Designing a minibinder against a CID domain-containing protein from Orbiculariae

Target sequence: MAKELIIEKLERKFASLTRSKESIQAVSSWMINNDEFYEVIVEQWFISLSKDINALTMFYVANEIIQSCVRRKAPQYRDAFAKVLEKAVCLAKVKEIKPDVCRLLSIWREREIYDEEFYQKVLNKLNSEVDAFI

Starting binder, the first parent sequence: SSSSESSEELELIAKKIIIIAKDLDGDDEEVKEKLDKLKDLYRQGGGNREEMEEALTELLKVIFKSDDSSSSEEEQ

Predicted starting complex, target first:
Amino acid sequence: MAKELIIEKLERKFASLTRSKESIQAVSSWMINNDEFYEVIVEQWFISLSKDINALTMFYVANEIIQSCVRRKAPQYRDAFAKVLEKAVCLAKVKEIKPDVCRLLSIWREREIYDEEFYQKVLNKLNSEVDAFI
Amino acid sequence: SSSSESSEELELIAKKIIIIAKDLDGDDEEVKEKLDKLKDLYRQGGGNREEMEEALTELLKVIFKSDDSSSSEEEQ
Repeated sequence: MAKELIIEKLERKFASLTRSKESIQAVSSWMINNDEFYEVIVEQWFISLSKDINALTMFYVANEIIQSCVRRKAPQYRDAFAKVLEKAVCLAKVKEIKPDVCRLLSIWREREIYDEEFYQKVLNKLNSEVDAFI
Repeated sequence: SSSSESSEELELIAKKIIIIAKDLDGDDEEVKEKLDKLKDLYRQGGGNREEMEEALTELLKVIFKSDDSSSSEEEQ
């Protein structure tokens, strides 16, 4: 119903996104508060991440949501981000942010946010070297 | 570093997505179709910017919706 309006608003928020804690928290809170549309929101996050030359801030938005969404009563985001992260970490290889994404994965693993099967799958994709040379 | 660089940035982004799209879900026929479209536009030097932007967005939507194919079809 309001999916197109959600996409339009989210695109503008991502375009204004900065690396500041306040900017990241504002965008992530808006996404959490609109969790009724979580599938569309996570889809738009992936699309915008893929088009963003500086994708690291977008991963920090995902990190903010992943670590707080259960406490903030929007638990659907954990599974939704787990699925899209299997695809999104490949972007870290071609956008030269692999060490930073590895650090986020290490934090999530230490905090047991996802299971070991998830980390093995995602780290295998992130550490594959051959994909970048094709 | 300003908006005037968007066409060169778009071409670079498309190249990077083409590199990884095969690894994400290269067997999905809809992904292949959208990827071929993006590749054709990229080979033309980017040509029509709106057309390349649209092709990139459509490819990304299909990639997002594609399942890592190992288990979901098995349930049928």

All structures and binding outcomes here come from computation, and none has been measured.

If we swap in E9D/F64R, is the binder predicted to hold the target any differently?

Result: Yes, its predicted hold is far weaker, and the parent sequence stays. In the parent, Glu9 on binder helix 1 rests against target Ile53, while Phe64 on helix 3 nestles among target Val42, Glu43, Phe46 and Val84. The variant cannot be placed reliably. A charge in that largely oily patch is a plausible cause, though neither swap is tested alone.

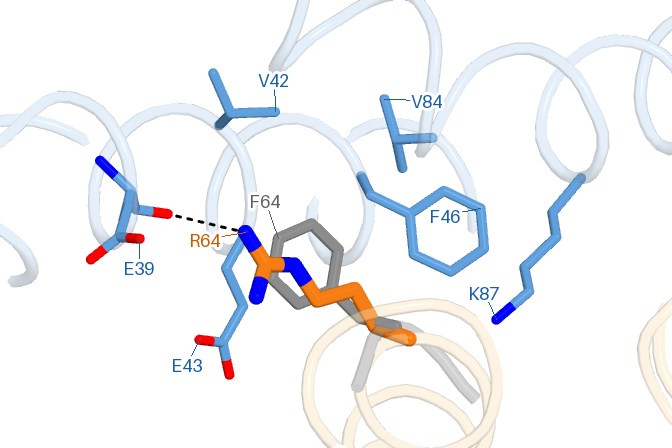
F64R near target Val42, Phe46 and Val84, with the old side chain gray, the new one orange and target residues blue. In every panel, a dashed line is a polar contact in that particular model; the text goes by what most predictions agree on, which may be fewer bonds.

Is it correct to say that the I17N/F64K variant outperforms the parent sequence in predicted binding?

Result: Incorrect; it underperforms badly and is dropped. Binder Ile17, on helix 1, only grazes target Ser50 and Leu91 in the parent. Again a positive side chain replaces the ring at binder position 64, and again no dependable complex emerges. This suggests the ring matters, although the polar Asn17 may share the blame.

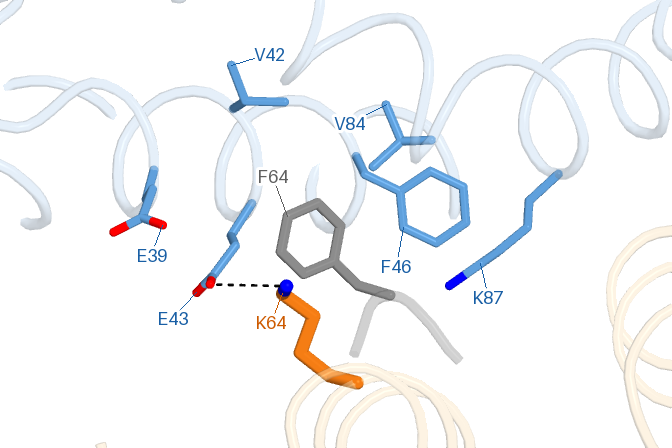
F64K beside target Val42, Glu43, Phe46 and Val84.

Is the D23M variant predicted to be an improvement on the parent sequence?

Result: No, it is a large step backward and is discarded. Asp23 on binder helix 1 hardly reaches target Lys125, whereas Met23 lies against target Phe133. The binder shifts, losing its contacts with target Val94 and the salt bridge from its Glu53 to target Lys51. The new hydrophobic contact apparently cannot repay those losses.

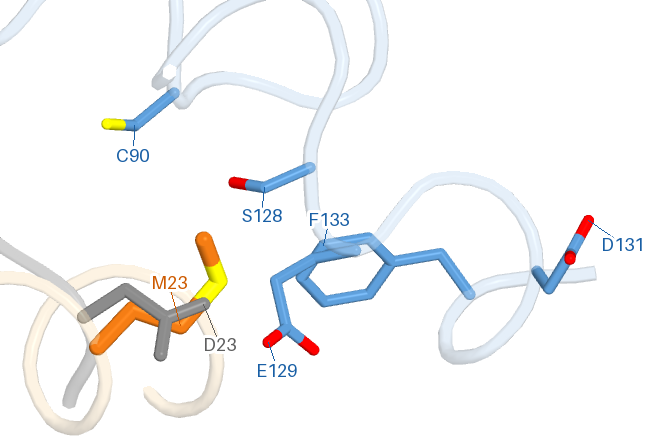
D23M with target Cys90, Asp131 and Phe133.

Does the S66E variant lose predicted affinity for the target?

Result: Yes, a great deal, so the parent sequence stands. Ser66, in the binder's tail after helix 3, makes a backbone hydrogen bond to target Lys87. Glu66 only brushes that lysine despite its opposite charge. Binder Tyr42 gains contact with target Ile134, but the lost bond seems to count for more.

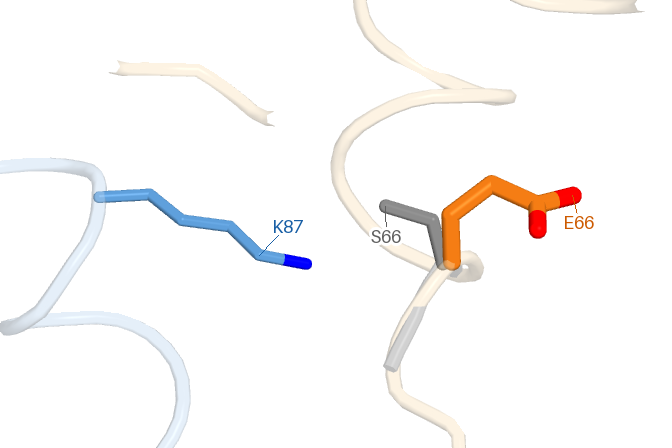
S66E next to target Lys87.

With K16L/E53Q swapped in, does the modelled grip on the target change?

Result: Not really, and the parent sequence is retained. On binder helix 1, Leu16 still leans on target Val94 but lacks the hydrogen bond Lys16 makes to its backbone. On helix 3, Gln53 hydrogen-bonds to target Lys51 where Glu53 forms a salt bridge. Neither charge appears essential, though the two effects could offset each other.

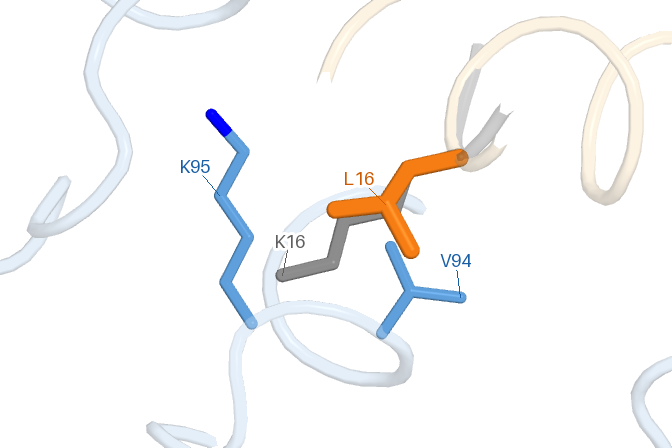
K16L alongside target Val94 and Lys95.

Would it be correct to say that the K16Q variant beats the parent sequence in computed binding?

Result: Correct; it does better and becomes the parent sequence. Binder Gln16 preserves both the packing and the backbone hydrogen bond at target Val94, and also touches and hydrogen-bonds to target Lys95. A neutral amide probably suits a lysine neighbor better than another positive charge does. Binder Leu12 and Ile19 also gain contacts, with target Ile53 and Val94 respectively.

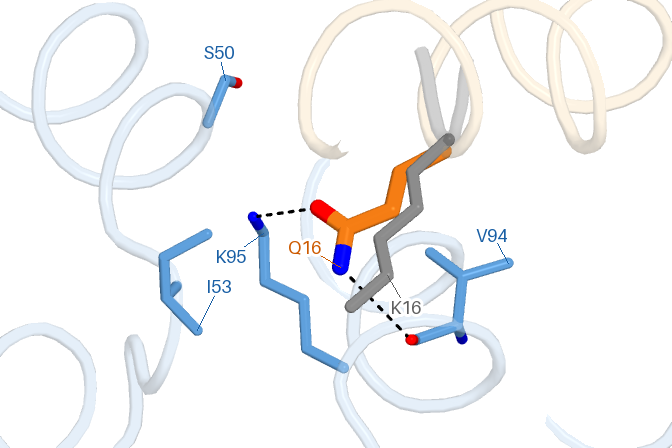
K16Q with target Ile53, Val94 and Lys95.

Do the predictions make the I20F/S69A variant an improvement on the parent sequence?

Result: Yes, an improvement, and both swaps carry forward into the new parent. Ile20 on binder helix 1 contacts target Cys90, Leu91 and Val94; Phe20 gives up Val94 but reaches target Phe46 and Lys87. Binder Ile18, Ile19 and Lys22 gain contacts along target Ala132 to Ile134, while packing against target Lys95 and Val130 is lost. Binder tail position 69 makes no lasting contact either way. A ring that fills the hydrophobic site more fully is the likelier explanation, but the swaps are not separated.

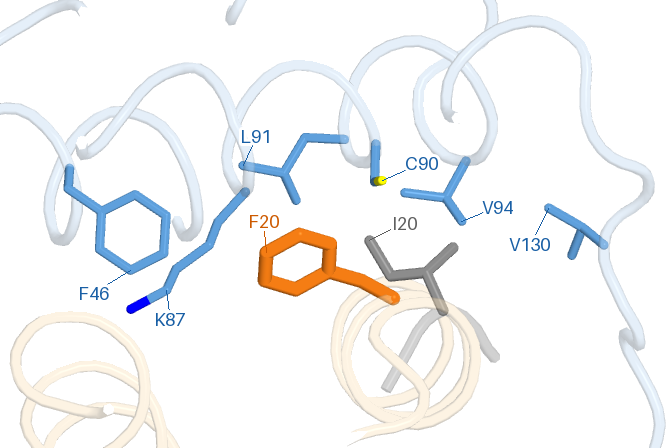
I20F among target Phe46, Lys87, Cys90 and Leu91.

Is the I13T variant expected to lose affinity?

Result: No, predicted affinity is preserved, and the parent sequence is unchanged. Ile13 on binder helix 1 sits against target Lys51 and Ile53, and Thr13 keeps only Lys51. A smaller, more polar side chain with similar branching seems sufficient.

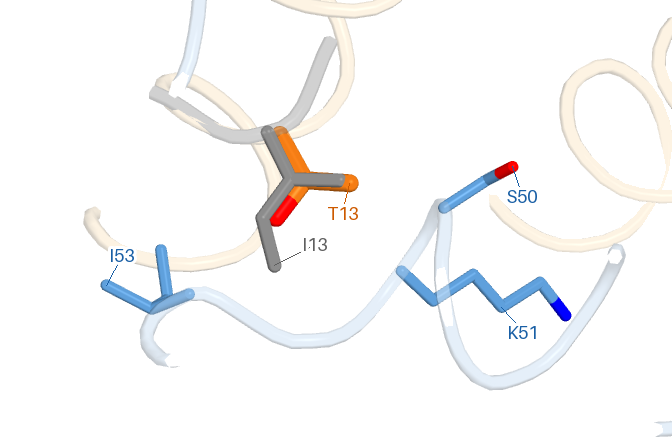
I13T near target Ser50, Lys51 and Ile53.

If we swap D23M into the present parent sequence, is its predicted hold any different?

Result: Not really, and the swap is left out. Binder Asp23 now forms a salt bridge with target Lys93, which Met23 trades for packing against target Cys90 and Lys93. Binder Gln16 regains packing on target Lys95, while contacts from binder Ile19 to target Ala132 and binder Leu24 to target Cys90 disappear. The contrast with the earlier D23M variant suggests that this swap depends on its surroundings.

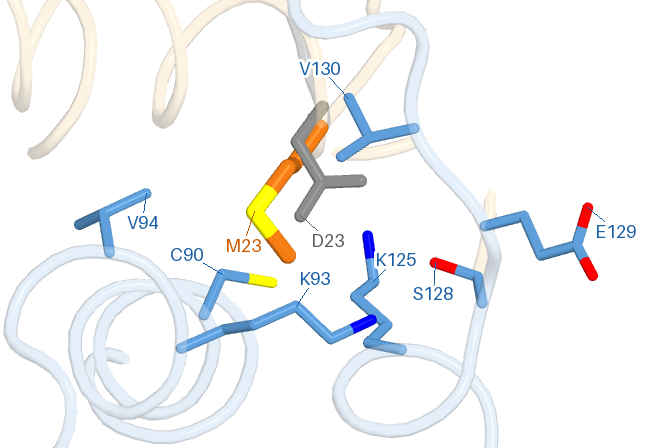
D23M beside target Cys90, Lys93 and Val94.

Is it correct that the S72D variant is predicted to outperform the parent sequence?

Result: Incorrect; performance is on par, and it is not adopted. Neither serine nor aspartate at this binder tail position engages the target consistently, so the added charge probably lacks a partner.

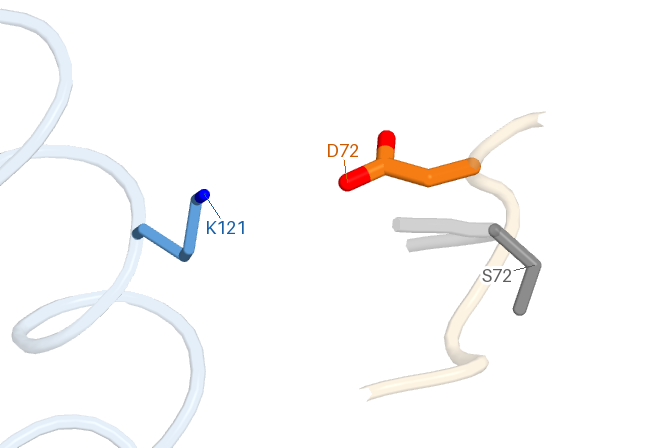
S72D with target Lys121.

Would the L12H variant be a predicted improvement on the parent sequence?

Result: No, it is roughly equal, and Leu12 stays. On binder helix 1, histidine rests against target Ile53 just as leucine does, suggesting that this contact tolerates some polarity.

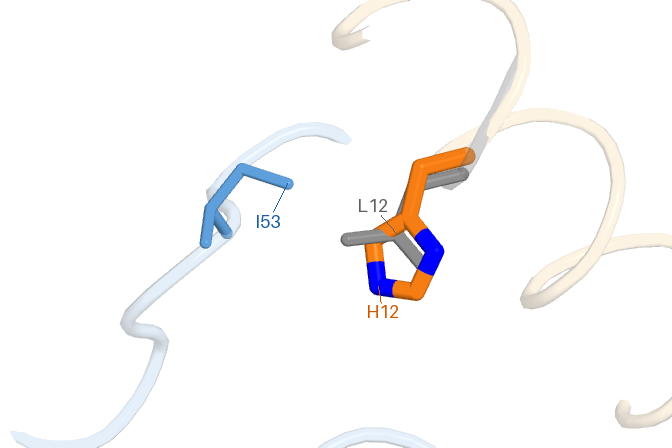
L12H next to target Ile53.

Does the S70E variant lose computed affinity?

Result: No, it is preserved, and the parent sequence remains. This binder tail position has no persistent target contact before or after, which likely explains the indifference to charge.

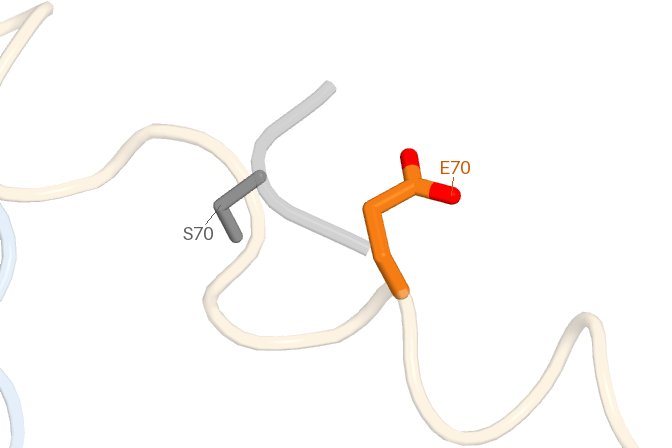
S70E, with the old binder overlaid on the new pose and no target residue near enough to draw.

If we swap in E74H, does the modelled binder hold on any differently?

Result: Not really, so the swap is set aside. Further along the binder's tail, neither glutamate nor histidine settles against the target, and removing the charge seems immaterial.

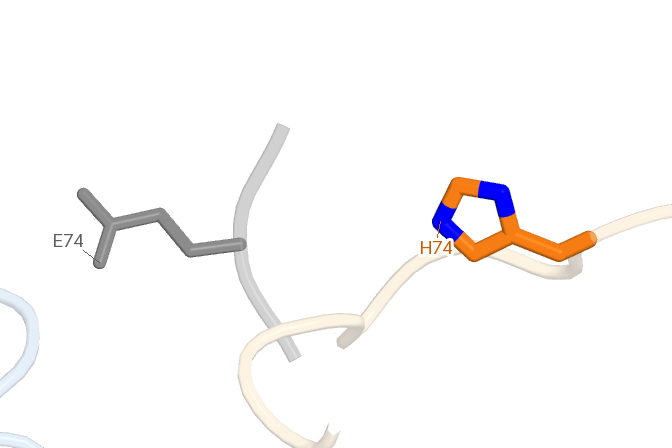
E74H, with the old binder overlaid on the new pose and no target residue within drawing range.

Is it correct to say that the I13A variant surpasses the parent sequence in predicted binding?

Result: Incorrect; it falls far short and is dropped. Binder Ala13 keeps target Lys51 and loses target Ile53, but so does the tolerated threonine, so that loss alone is no explanation. Here binder Gln16 also leaves target Val94 and Lys95 for Ala92, and binder Lys15 loses target Ile134. Alanine may be too small to keep helix 1 seated.

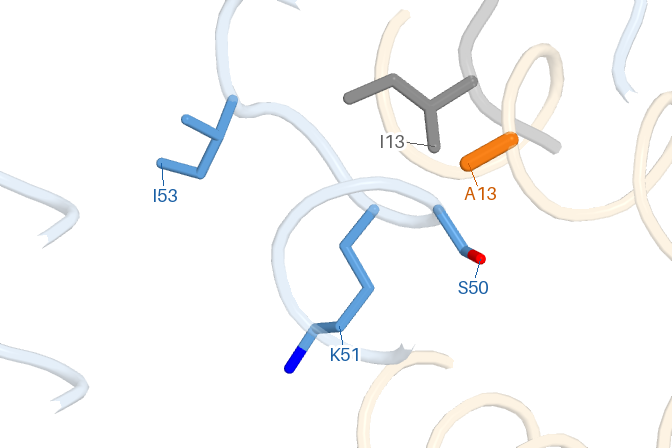
I13A near target Ser50, Lys51 and Ile53.

Is the D68V variant predicted to improve on the parent sequence?

Result: No, the two are roughly equal, and the parent stays. Neither residue at this binder tail position keeps up a target contact. A salt bridge appears between binder Lys22 and target Asp131, without evident benefit.

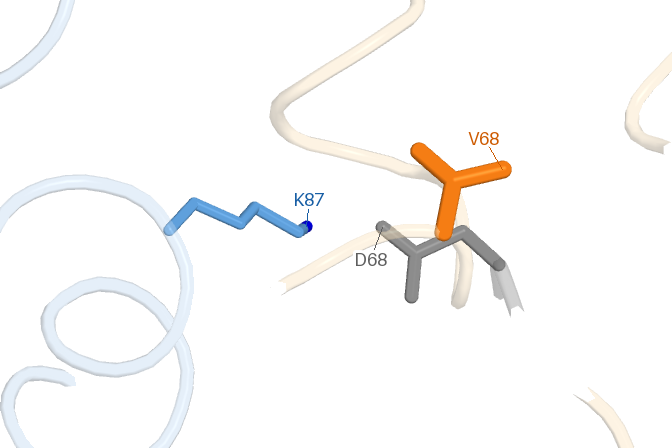
D68V with target Lys87.

Does the I17R variant lose modelled affinity?

Result: Yes, a large amount, and it is discarded. Binder Ile17 sits against target Ser50, whereas Arg17 only skims target Lys93 in a displaced binder. Binder Ile13 loses target Lys51 and Ile53, and binder Gln16 loses target Val94. A long, charged side chain probably cannot fit where isoleucine does.

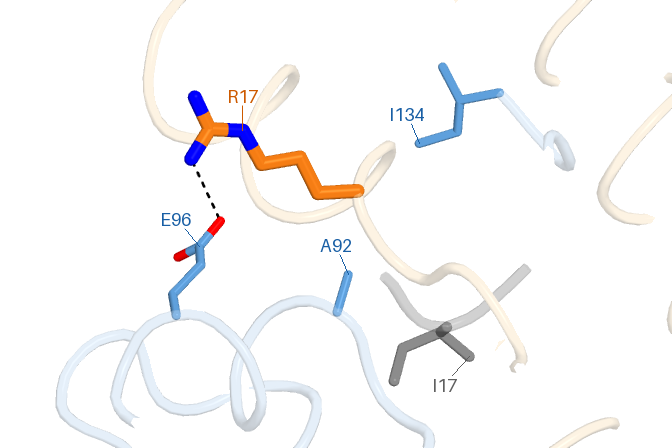
I17R with target Ala92, Glu96 and Ile134, the old binder overlaid on the new pose.

With K15M/F20R swapped in, does the predicted hold change?

Result: Yes, it weakens sharply, and the parent sequence is kept. In the parent's helix 1, Lys15 touches target Ile134 and Phe20 lies among target Phe46, Lys87, Cys90 and Leu91. The variant has no trustworthy placement. Arginine in that mostly nonpolar site is the natural suspect, though Met15 may contribute.

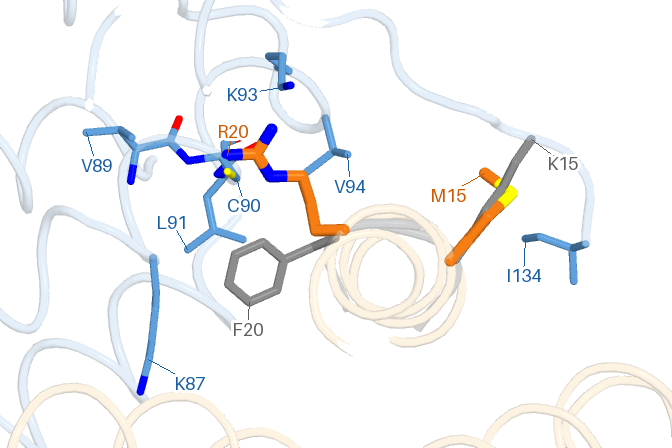
K15M/F20R overlaid on the earlier design's pose, with target Lys87, Cys90, Leu91 and Ile134.

Is it correct that the Q76M variant outdoes the parent sequence in computed binding?

Result: Incorrect; it is on par and is not carried forward. The binder's last residue forms no stable target contact in either form, so a greasier side chain presumably has nothing to cover.

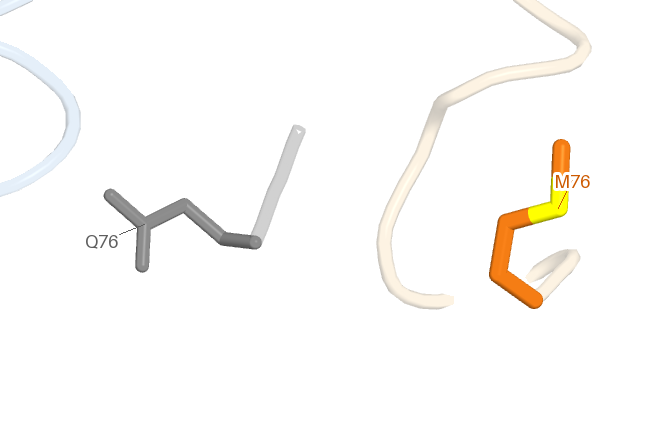
Q76M, with the old binder overlaid on the new pose and no target residue close enough to show.

Is the I18M/E53R variant a predicted improvement on the parent sequence?

Result: No, it is a large step backward and is dropped. Binder Met18 loses the contact Ile18 has with target Ile134, and binder Arg53 scarcely meets target Lys51, the salt-bridge partner of Glu53. The binder moves, and its Gln16 lets go of target Val94 and Lys95. Repulsion between like charges is plausible, but neither swap is isolated.

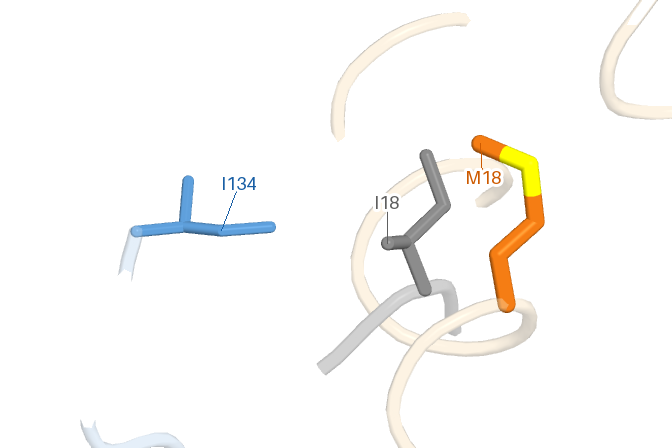
I18M beside target Ile134.

The best design overall carries K16Q/I20F/S69A. It is predicted to bind far better than the starting binder, with a confidently modelled interface.

Final sequence: SSSSESSEELELIAKQIIIFAKDLDGDDEEVKEKLDKLKDLYRQGGGNREEMEEALTELLKVIFKSDDASSSEEEQ

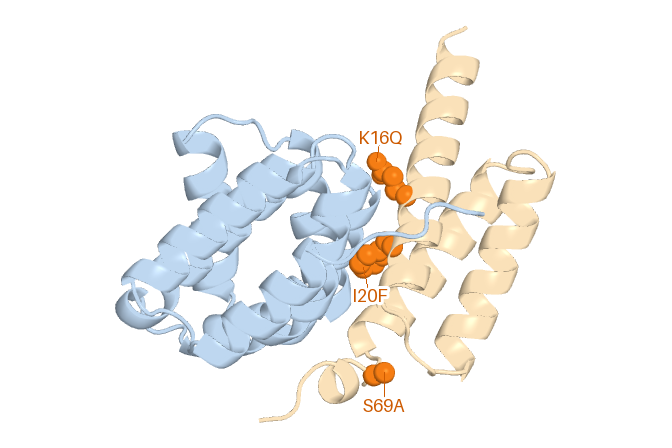
The final complex, with the target pale blue, the binder pale orange and side chains that differ from the start as orange spheres.

For this target, the predictions favor a hydrophobic center: aromatic rings at binder positions 20 and 64, with binder Leu60 and Ile63, covering target Phe46 and its surroundings. On binder helix 1, they favor isoleucine or threonine at 13, glutamine at 16 to hydrogen-bond with target Lys95, and retaining the isoleucines at 17, 18 and 19, the last two against target Ile134. Target Lys51 is suited by glutamate, or possibly glutamine, at binder position 53, and target Lys87 by backbone hydrogen bonds from binder Ile63, Phe64 and Ser66.

The predictions argue against binder Ala13, Arg17 and Glu66 and, on evidence from paired swaps only, against positive charges at binder positions 20, 53 and 64. Methionine at binder position 23 is neutral at best, and the single swaps in the tail from position 68 onward offer no predicted gain.